Designing an antibody Fv against a clostridial helix-turn-helix protein

This site on a helix-turn-helix domain-containing protein from Clostridia sets two neighbouring arginines beside nonpolar side chains and a loop with exposed backbone. A binder must accommodate charge, cover nonpolar surface and replace the hydrogen bonds of any water it displaces.

Target: MDAAGLGNRIHEVRRRAGISSDKLAELCDVGAVHIRKIESGSKVPSIQLFTRICNALQISPHYLLQDSLNGEITQG

Starting Fv: VH: EVQLQQSGPELEKPGASVKISCKASGYTFTNYYMNWVKQSNGKSLEWIGNIRPKFDIISYNQKFKGRATLTVDKSSSTAYMQLKSLTSEDSAVYYCARLIIEIMGMDYWGQGTTLTVSS VL: DIQMTQSPASLSASVGETVTITCRASKNIRKFLAWYQQKQGKSPQLLVYNANNLAEGVPSRFSGSGSGTQFSLKINSLQPEDFGSYYCQHGDELPLTFGGGTKLEIK

This is the structural model for those sequences.
């Protein structure tokens, strides 16, 4: 898992959505420090929290995880 | 097929208010940001703001904050933009547009609603 | 707010010619740049996103390029249906802002 890549993408999408880290924390029902640690890459969110983050930002999970995913596409 | 159907033309006097609707179809309304854009003189485009229908979270361009109000009715997949304290400078075509946050681009636009403000 | 400076403001060209429209951002917007086409009396349509990706259904004679602060839209072998207005738009932060537009007219 590329925790820094995930955190950076969460931060960037949140900024483009025009919401603060405090507001994202509120929408995700977690503490603001927890959101900041996730955005810095020092914490990896649980799958449950990650899902709430995607819903709060209305963003594809694939977009947020793409730095950690194998981008290889096999064509038949 | 994605469609954004806006309400018809409006003629208003200065100081009045107007509410323009945008009915969405062909996609899951709550999964996308709805944006409003003003076009003045058939040329200049200005972003008014957007609304996230799932949570009713709104971002406004500061130029319109206090005069524009964005709302949604999730049950009818309809977005609304209300503009109050109208002046002749508000005469323009107003568009709703679906935004894809991953690319910050508006991939589907309504047909536009012409607002004329005259005394 | 990020200002988007678009040039030229108007352009006359003949069918078959190649034209280039440019857009400059007042700060680094990375590749968060979209191009729109607006035909007379119609709403804008997305042509290009992320500076160089064609939207679905857009002919390959359109191409976008650039990053940072300098961007271009190129239209090869102009067709009659390409005449109209073109706008750039940044998406790096809020508010979203547009260039002033380029009206492409038939010579």
């Amino acid at each position: 898992m590329d925790a820094a890549g995930l955190g950076n993408r969460i931060h960037e999408v949140r900024r483009r959505a025009g919401i603060s880290s405090d507001k994202l924390a509120e929408l995700c029902d977690v503490g603001a420090v927890h959101i900041r640690k996730i955005e810095s890459g020092s914490k990896v969110p649980s799958i449950q929290l990650f899902t709430r983050i995607c819903n709060a930002l209305q963003i594809s999970p694939h977009y947020l995880l793409q730095d950690s995913l194998n981008g290889e596409i096999t064509q038949g | 097929e994605v469609q954004l159907q806006q309400s018809g033309p409006e003629l208003e006097k200065p100081g009045a208010s107007v509410k323009i609707s945008c009915k969405a179809s062909g996609y899951t309304f709550t999964n996308y940001y709805m944006n409003w854009v003003k076009q003045s003189n058939g040329k200049s485009l200005e972003w008014i703001g957007n609304i996230r229908p799932k949570f009713d979270i709104i971002s406004y361009n500061q130029k319109f904050k206090g005069r524009a109000t964005l709302t949604v009715d999730k049950s009818s997949s309809t977005a609304y933009m209300q503009l109050k304290s109208l002046t002749s400078e508000d005469s323009a075509v107003y568009y709703c547009a679906r935004l894809i946050i991953e690319i910050m681009g508006m991939d589907y636009w309504g047909q536009g609603t012409t607002l004329t403000v005259s005394s | 707010d990020i200002q988007m400076t678009q040039s030229p403001a108007s352009l006359s060209a003949s069918v078959g010619e190649t034209v280039t429209i440019t857009c400059r951002a007042s700060k680094n917007i990375r590749k968060f740049l979209a191009w729109y086409q607006q035909k007379q009396g119609k709403s804008p349509q997305l042509l290009v996103y992320n500076a160089n990706n064609l939207a679905e259904g857009v002919p390959s004679r359109f191409s976008g390029s650039g990053s940072g602060t300098q961007f271009s839209l190129k239209i090869n072998s102009l067709q009659p249906e390409d005449f109209g207005s073109y706008y750039c738009q940044h998406g790096d932060e809020l508010p979203l802002t547009f260039g002033g537009g380029t009206k492409l007219e038939i010579k």

Binder residues are marked VH or VL and numbered sequentially along each chain. Every structure here is computed, and every gain, loss or tie is an estimate, never a measurement.

1. Problem: VH Y33 rests on target A17 and hydrogen-bonds to target L57's backbone; VH F55 covers target L27, N55 and A56. Is it true that Y33→L with F55→P is predicted to bind more poorly than the start? Solution: Yes. Leucine makes no steady contact and proline keeps only L27. The smaller side chains probably leave surface uncovered, though their effects cannot be separated.

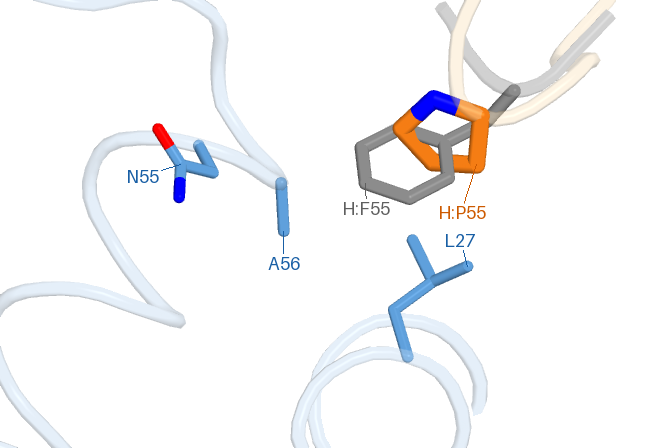
VH F55→P near target L27, N55 and A56, with the old side chain gray, the new one orange and target residues blue. These views use one predicted model apiece and draw its polar contacts as dashes; some don't hold up in repeat predictions, and the text doesn't count them.

2. Problem: VL F32 lies against target R16, which VL G91 grazes. Before we order F32→T with G91→K, should we expect binding to suffer? Solution: Yes, severely, and the model finds no reliable placement for the Fv. Removing a ring and adding positive charge beside an arginine could both contribute.

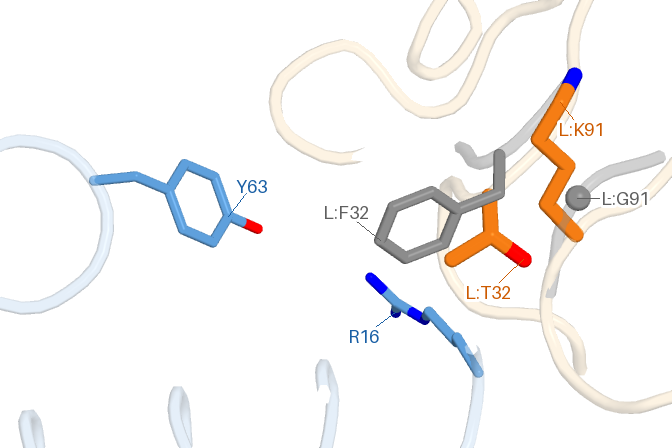
VL F32→T and G91→K with target R16 and Y63.

3. Problem: VH E102 touches target I59 and Y63 and hydrogen-bonds to target S60's backbone. Would VH E102→K, with VL F32→Q beside target R16, give a firmer predicted hold? Solution: No, a weaker one. Both keep their packing partners, but the S60 bond disappears, as do bonds to target R16, L57 and Q58. A likely factor is that lysine cannot accept a hydrogen bond as glutamate does.

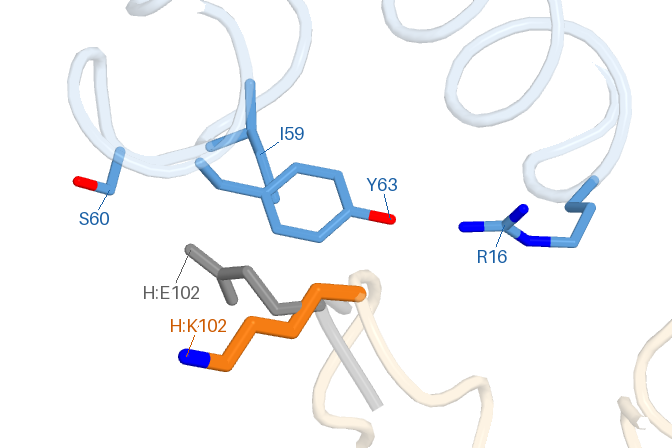
VH E102→K with target R16, I59, S60 and Y63.

4. Problem: VL R30 forms a salt bridge with target E12 but sits near target R15 and R16. A colleague thinks R30→Q weakens predicted binding. Do you agree? Solution: No, it strengthens it, and this mutant becomes the running best. Glutamine only brushes E12 and R15, and VL E93 loses its bridge to R15. Relief from like-charge repulsion apparently outweighs the lost bridges.

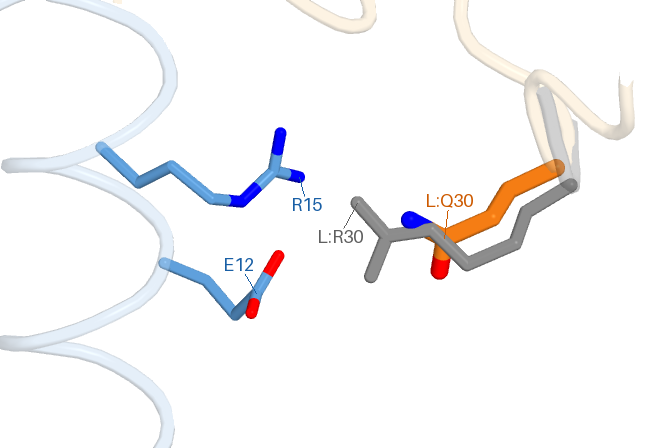
VL R30→Q with target E12 and R15.

5. Problem: VH M104 leans on target R16. Before M104→W goes on the order sheet, is it expected to hurt binding? Solution: Yes, badly. Tryptophan reaches target A17 as well as R16, while VL L94 loses A17. The rigid ring may crowd a space that flexible methionine fits.

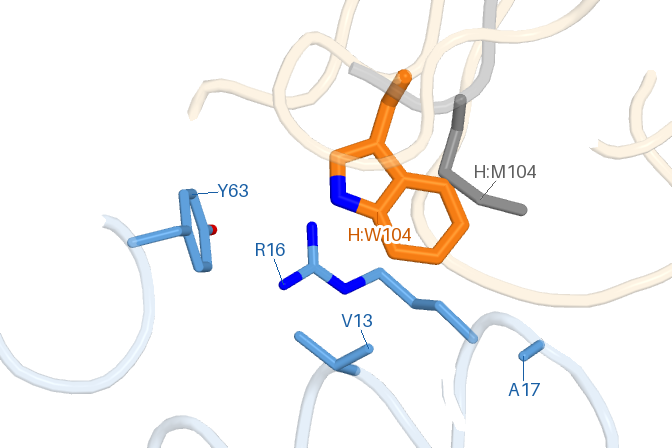
VH M104→W with target V13, R16, A17 and Y63.

6. Problem: VH R52 hydrogen-bonds to target A56's backbone and touches target L57 and Q58. Would R52→L, with VH M104→E beside target R16, tighten the modelled grip? Solution: No, it is far weaker, with no dependable bound arrangement. Without contacts to inspect, the cause is uncertain, but burying a glutamate can be costly even near arginine.

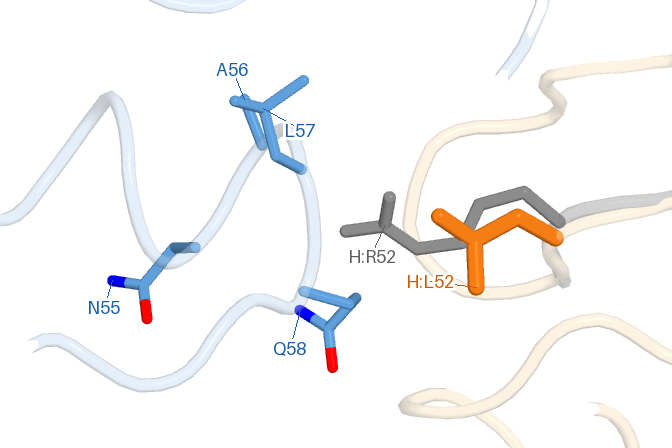
VH R52→L, laid onto the earlier design's pose, with target N55, A56, L57 and Q58.

7. Problem: In the running best, VH Y33 rests on target A17. Is a colleague right to expect poorer binding from Y33→R? Solution: Yes, predicted binding falls. Arginine bonds to target L57's backbone but gives up A17. A charged group seems poorly suited to this nonpolar spot.

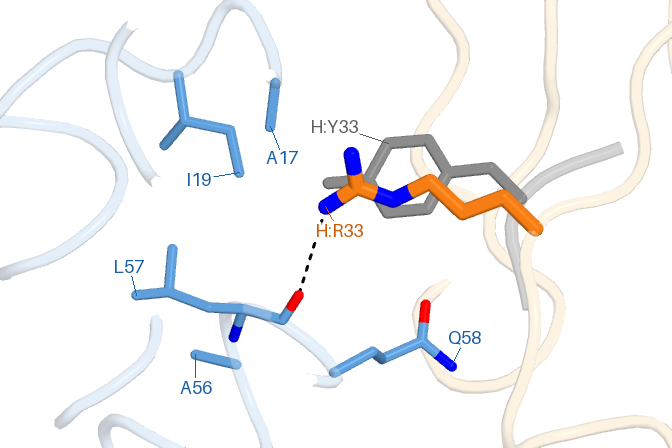
VH Y33→R with target A17, I19, A56, L57 and Q58.

8. Problem: VH Y33 meets target A17, and VH R52 meets target A56, L57 and Q58. Before ordering Y33→I with R52→I, should we expect harm? Solution: No, the pair improves predicted binding and is carried forward. VH I33 only skims A17, but VH I52 settles against target I19, and VL D92 gains a salt bridge and backbone hydrogen bond with target R16. The Fv may seat better, though neither swap can take sole credit.

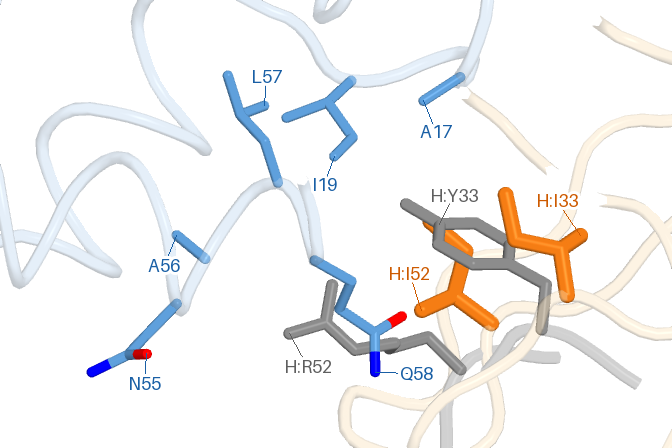
VH R52→I and Y33→I with target A17, I19, N55, A56, L57 and Q58.

9. Problem: VH E102 bonds to target S60; VL D92 bonds through backbone to target R15 and R16 and pairs with R16's charge. Would E102→L with D92→Y hold more firmly in the model? Solution: No, much less firmly. Leucine still touches target I59 and Y63, and tyrosine keeps the R15 bond, but the S60 and R16 bonds vanish. Losing these carboxylates is the likely cost.

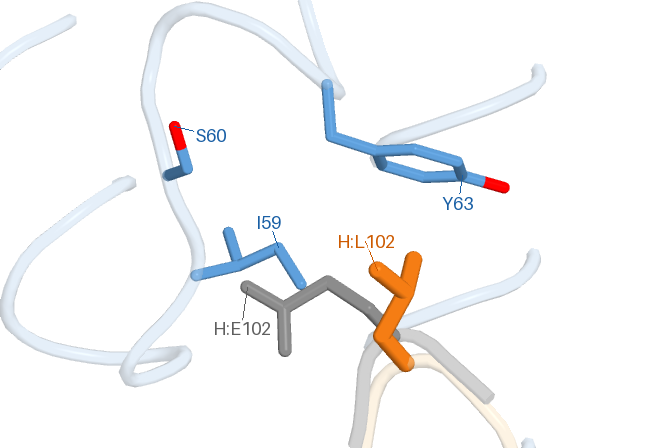
VH E102→L with target I59, S60 and Y63.

10. Problem: VH N31 grazes target Q58, and VH S59 grazes target A17 and G18. Is it true that N31→S with S59→E lowers predicted affinity? Solution: Yes, greatly. Serine still grazes Q58 and glutamate presses on G18, while VL D92 and L94 lose their hold on target R16. Glutamate may push the Fv out of position.

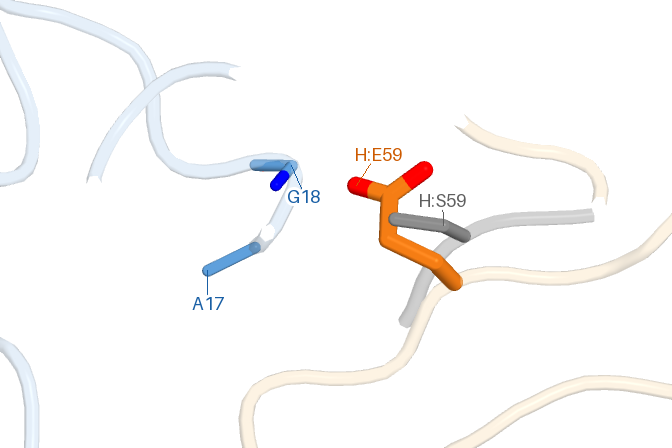
VH S59→E with target A17 and G18.

11. Problem: VL G91 brushes target R16, and VL D92 bonds to target R15 and R16. Would ordering G91→S with D92→L cost predicted binding? Solution: Yes, a great deal. Serine still brushes R16, but leucine makes none of aspartate's bonds. VL E93 regains its bridge to R15, which apparently cannot compensate.

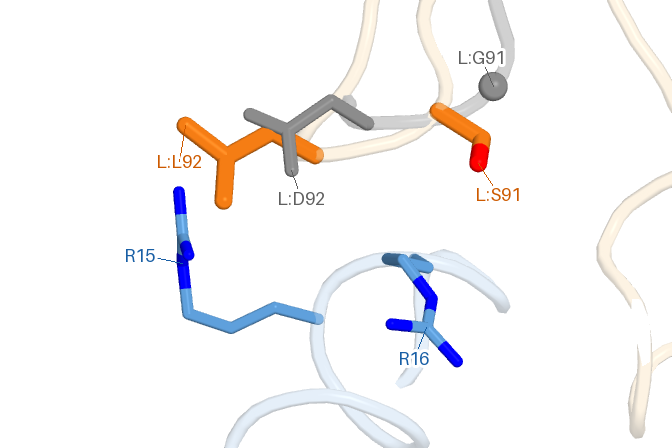
VL D92→L and G91→S with target R15 and R16.

12. Problem: VH I33 skims target A17, and VL F32 lies against target R16. Would I33→V with F32→Y strengthen the computed hold? Solution: No, it weakens. Tyrosine hydrogen-bonds to target R16 and Y63, but VL D92 loses R16, VH I101 loses target V13, and valine has no steady contact. The new bonds may displace better ones.

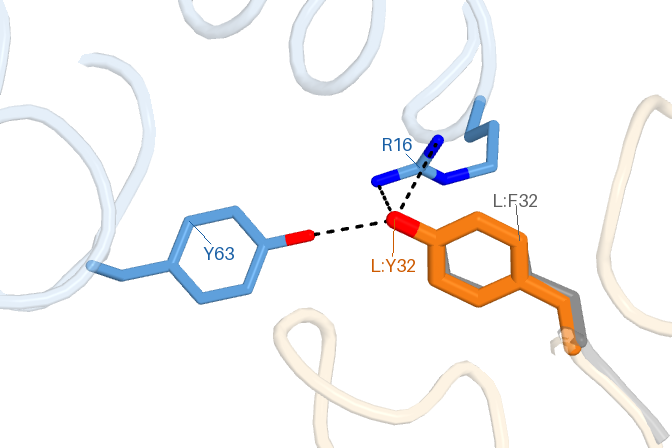
VL F32→Y with target R16 and Y63.

13. Problem: VH F55 covers target L27 and A56; VH I101 covers target V13 and A17. A colleague expects F55→W with I101→L to bind more poorly. Does the prediction agree? Solution: No, binding improves, making this the running best. Tryptophan adds a hydrogen bond to A56's backbone, leucine also reaches target I59, and VH K54 engages target N55 and Q58. Fuller packing and the new bonds plausibly share the gain.

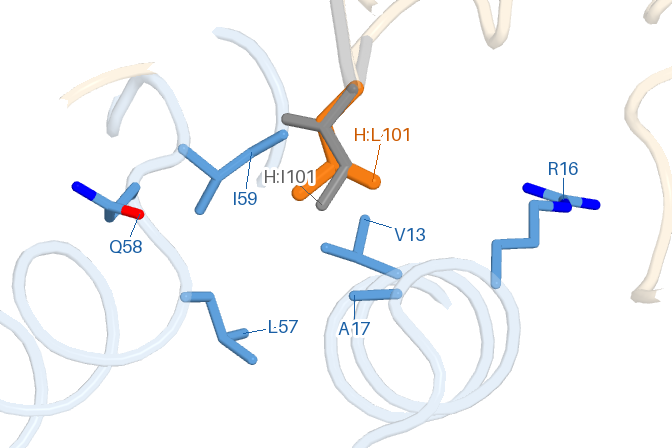
VH I101→L with target V13, R16, A17, L57, Q58 and I59.

14. Problem: VH L101 spans target V13, A17 and I59, and VH E102 bonds to target S60. Before we order L101→I with E102→N, is binding expected to suffer? Solution: Yes. Isoleucine loses I59, and asparagine touches target I59 and Y63 but misses S60. Shorter reach at either position could explain the decline.

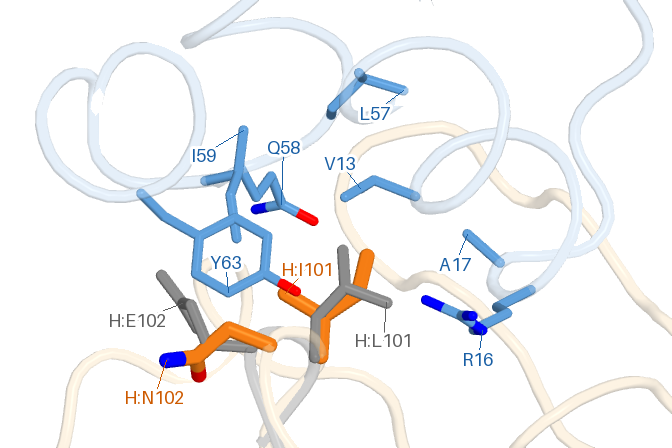
VH L101→I and E102→N with target V13, R16, A17, L57, Q58, I59 and Y63.

15. Problem: VL F32 still lies against target R16. With F32→L alone, would the modelled hold be firmer? Solution: No, about as firm, so the running best stands. Leucine keeps the R16 contact, suggesting that an aromatic ring is not essential here.

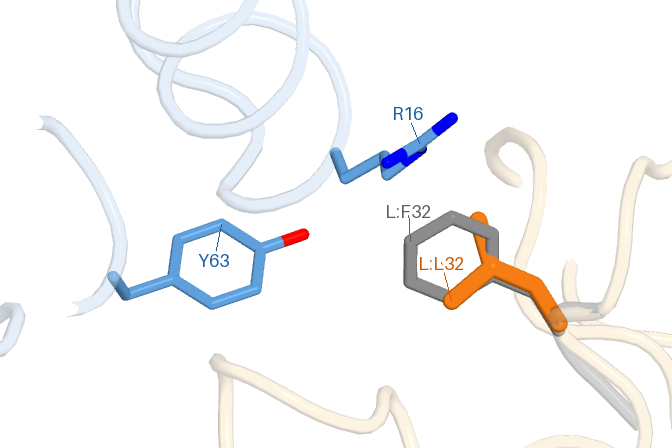
VL F32→L with target R16 and Y63.

16. Problem: VH W55 covers target L27 and bonds to target A56, while VL F32 flanks target R16. Is it true that W55→L with F32→G reduces predicted binding? Solution: Yes, sharply. Leucine retains only L27, glycine makes no lasting contact, and VH K54 and VL D92 lose backbone bonds. Removing bulk at both sites probably loosens the interface.

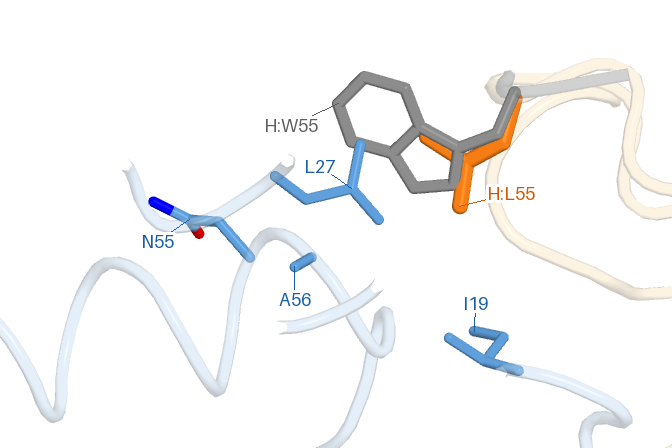
VH W55→L with target I19, L27, N55 and A56.

17. Problem: Before ordering VL F32→I, again beside target R16, should we expect a penalty? Solution: No, the predicted effect is essentially neutral, and phenylalanine stays. Isoleucine also rests against R16, so sizeable nonpolar side chains appear to suffice.

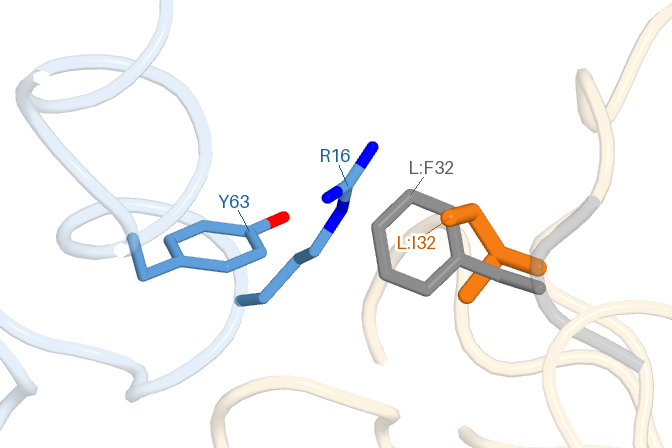
VL F32→I with target R16 and Y63.

The overall best is mutant 13, predicted to bind far better than the start, with a confidently modelled interface. It carries VL R30→Q and VH Y33→I, R52→I, F55→W and I101→L.

Final Fv: VH: EVQLQQSGPELEKPGASVKISCKASGYTFTNYIMNWVKQSNGKSLEWIGNIIPKWDIISYNQKFKGRATLTVDKSSSTAYMQLKSLTSEDSAVYYCARLILEIMGMDYWGQGTTLTVSS VL: DIQMTQSPASLSASVGETVTITCRASKNIQKFLAWYQQKQGKSPQLLVYNANNLAEGVPSRFSGSGSGTQFSLKINSLQPEDFGSYYCQHGDELPLTFGGGTKLEIK

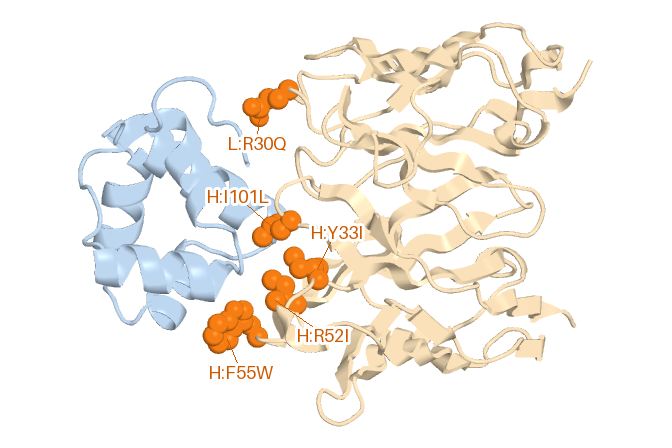
The final complex, with the target pale blue, the binder pale orange and side chains that differ from the start as orange spheres.

Around target R15 and R16, the predictions favor aspartate at VL 92, neutral glutamine at VL 30, methionine at VH 104, and phenylalanine, leucine or isoleucine at VL 32. For nonpolar target V13, A17, I19 and I59, they favor isoleucines at VH 33 and 52 and leucine at VH 101. Tryptophan at VH 55 and glutamate at VH 102 each combine packing with a hydrogen bond to the target's backbone, at A56 and S60 respectively. Most of these preferences rest on paired swaps.

Single swaps argue against arginine at VL 30 or VH 33 and tryptophan at VH 104. Less directly, the predictions discourage removing the VL 92 or VH 102 carboxylate, shrinking VH 55, putting small or polar residues at VL 32, and adding charge at VL 91, VH 59 or VH 104.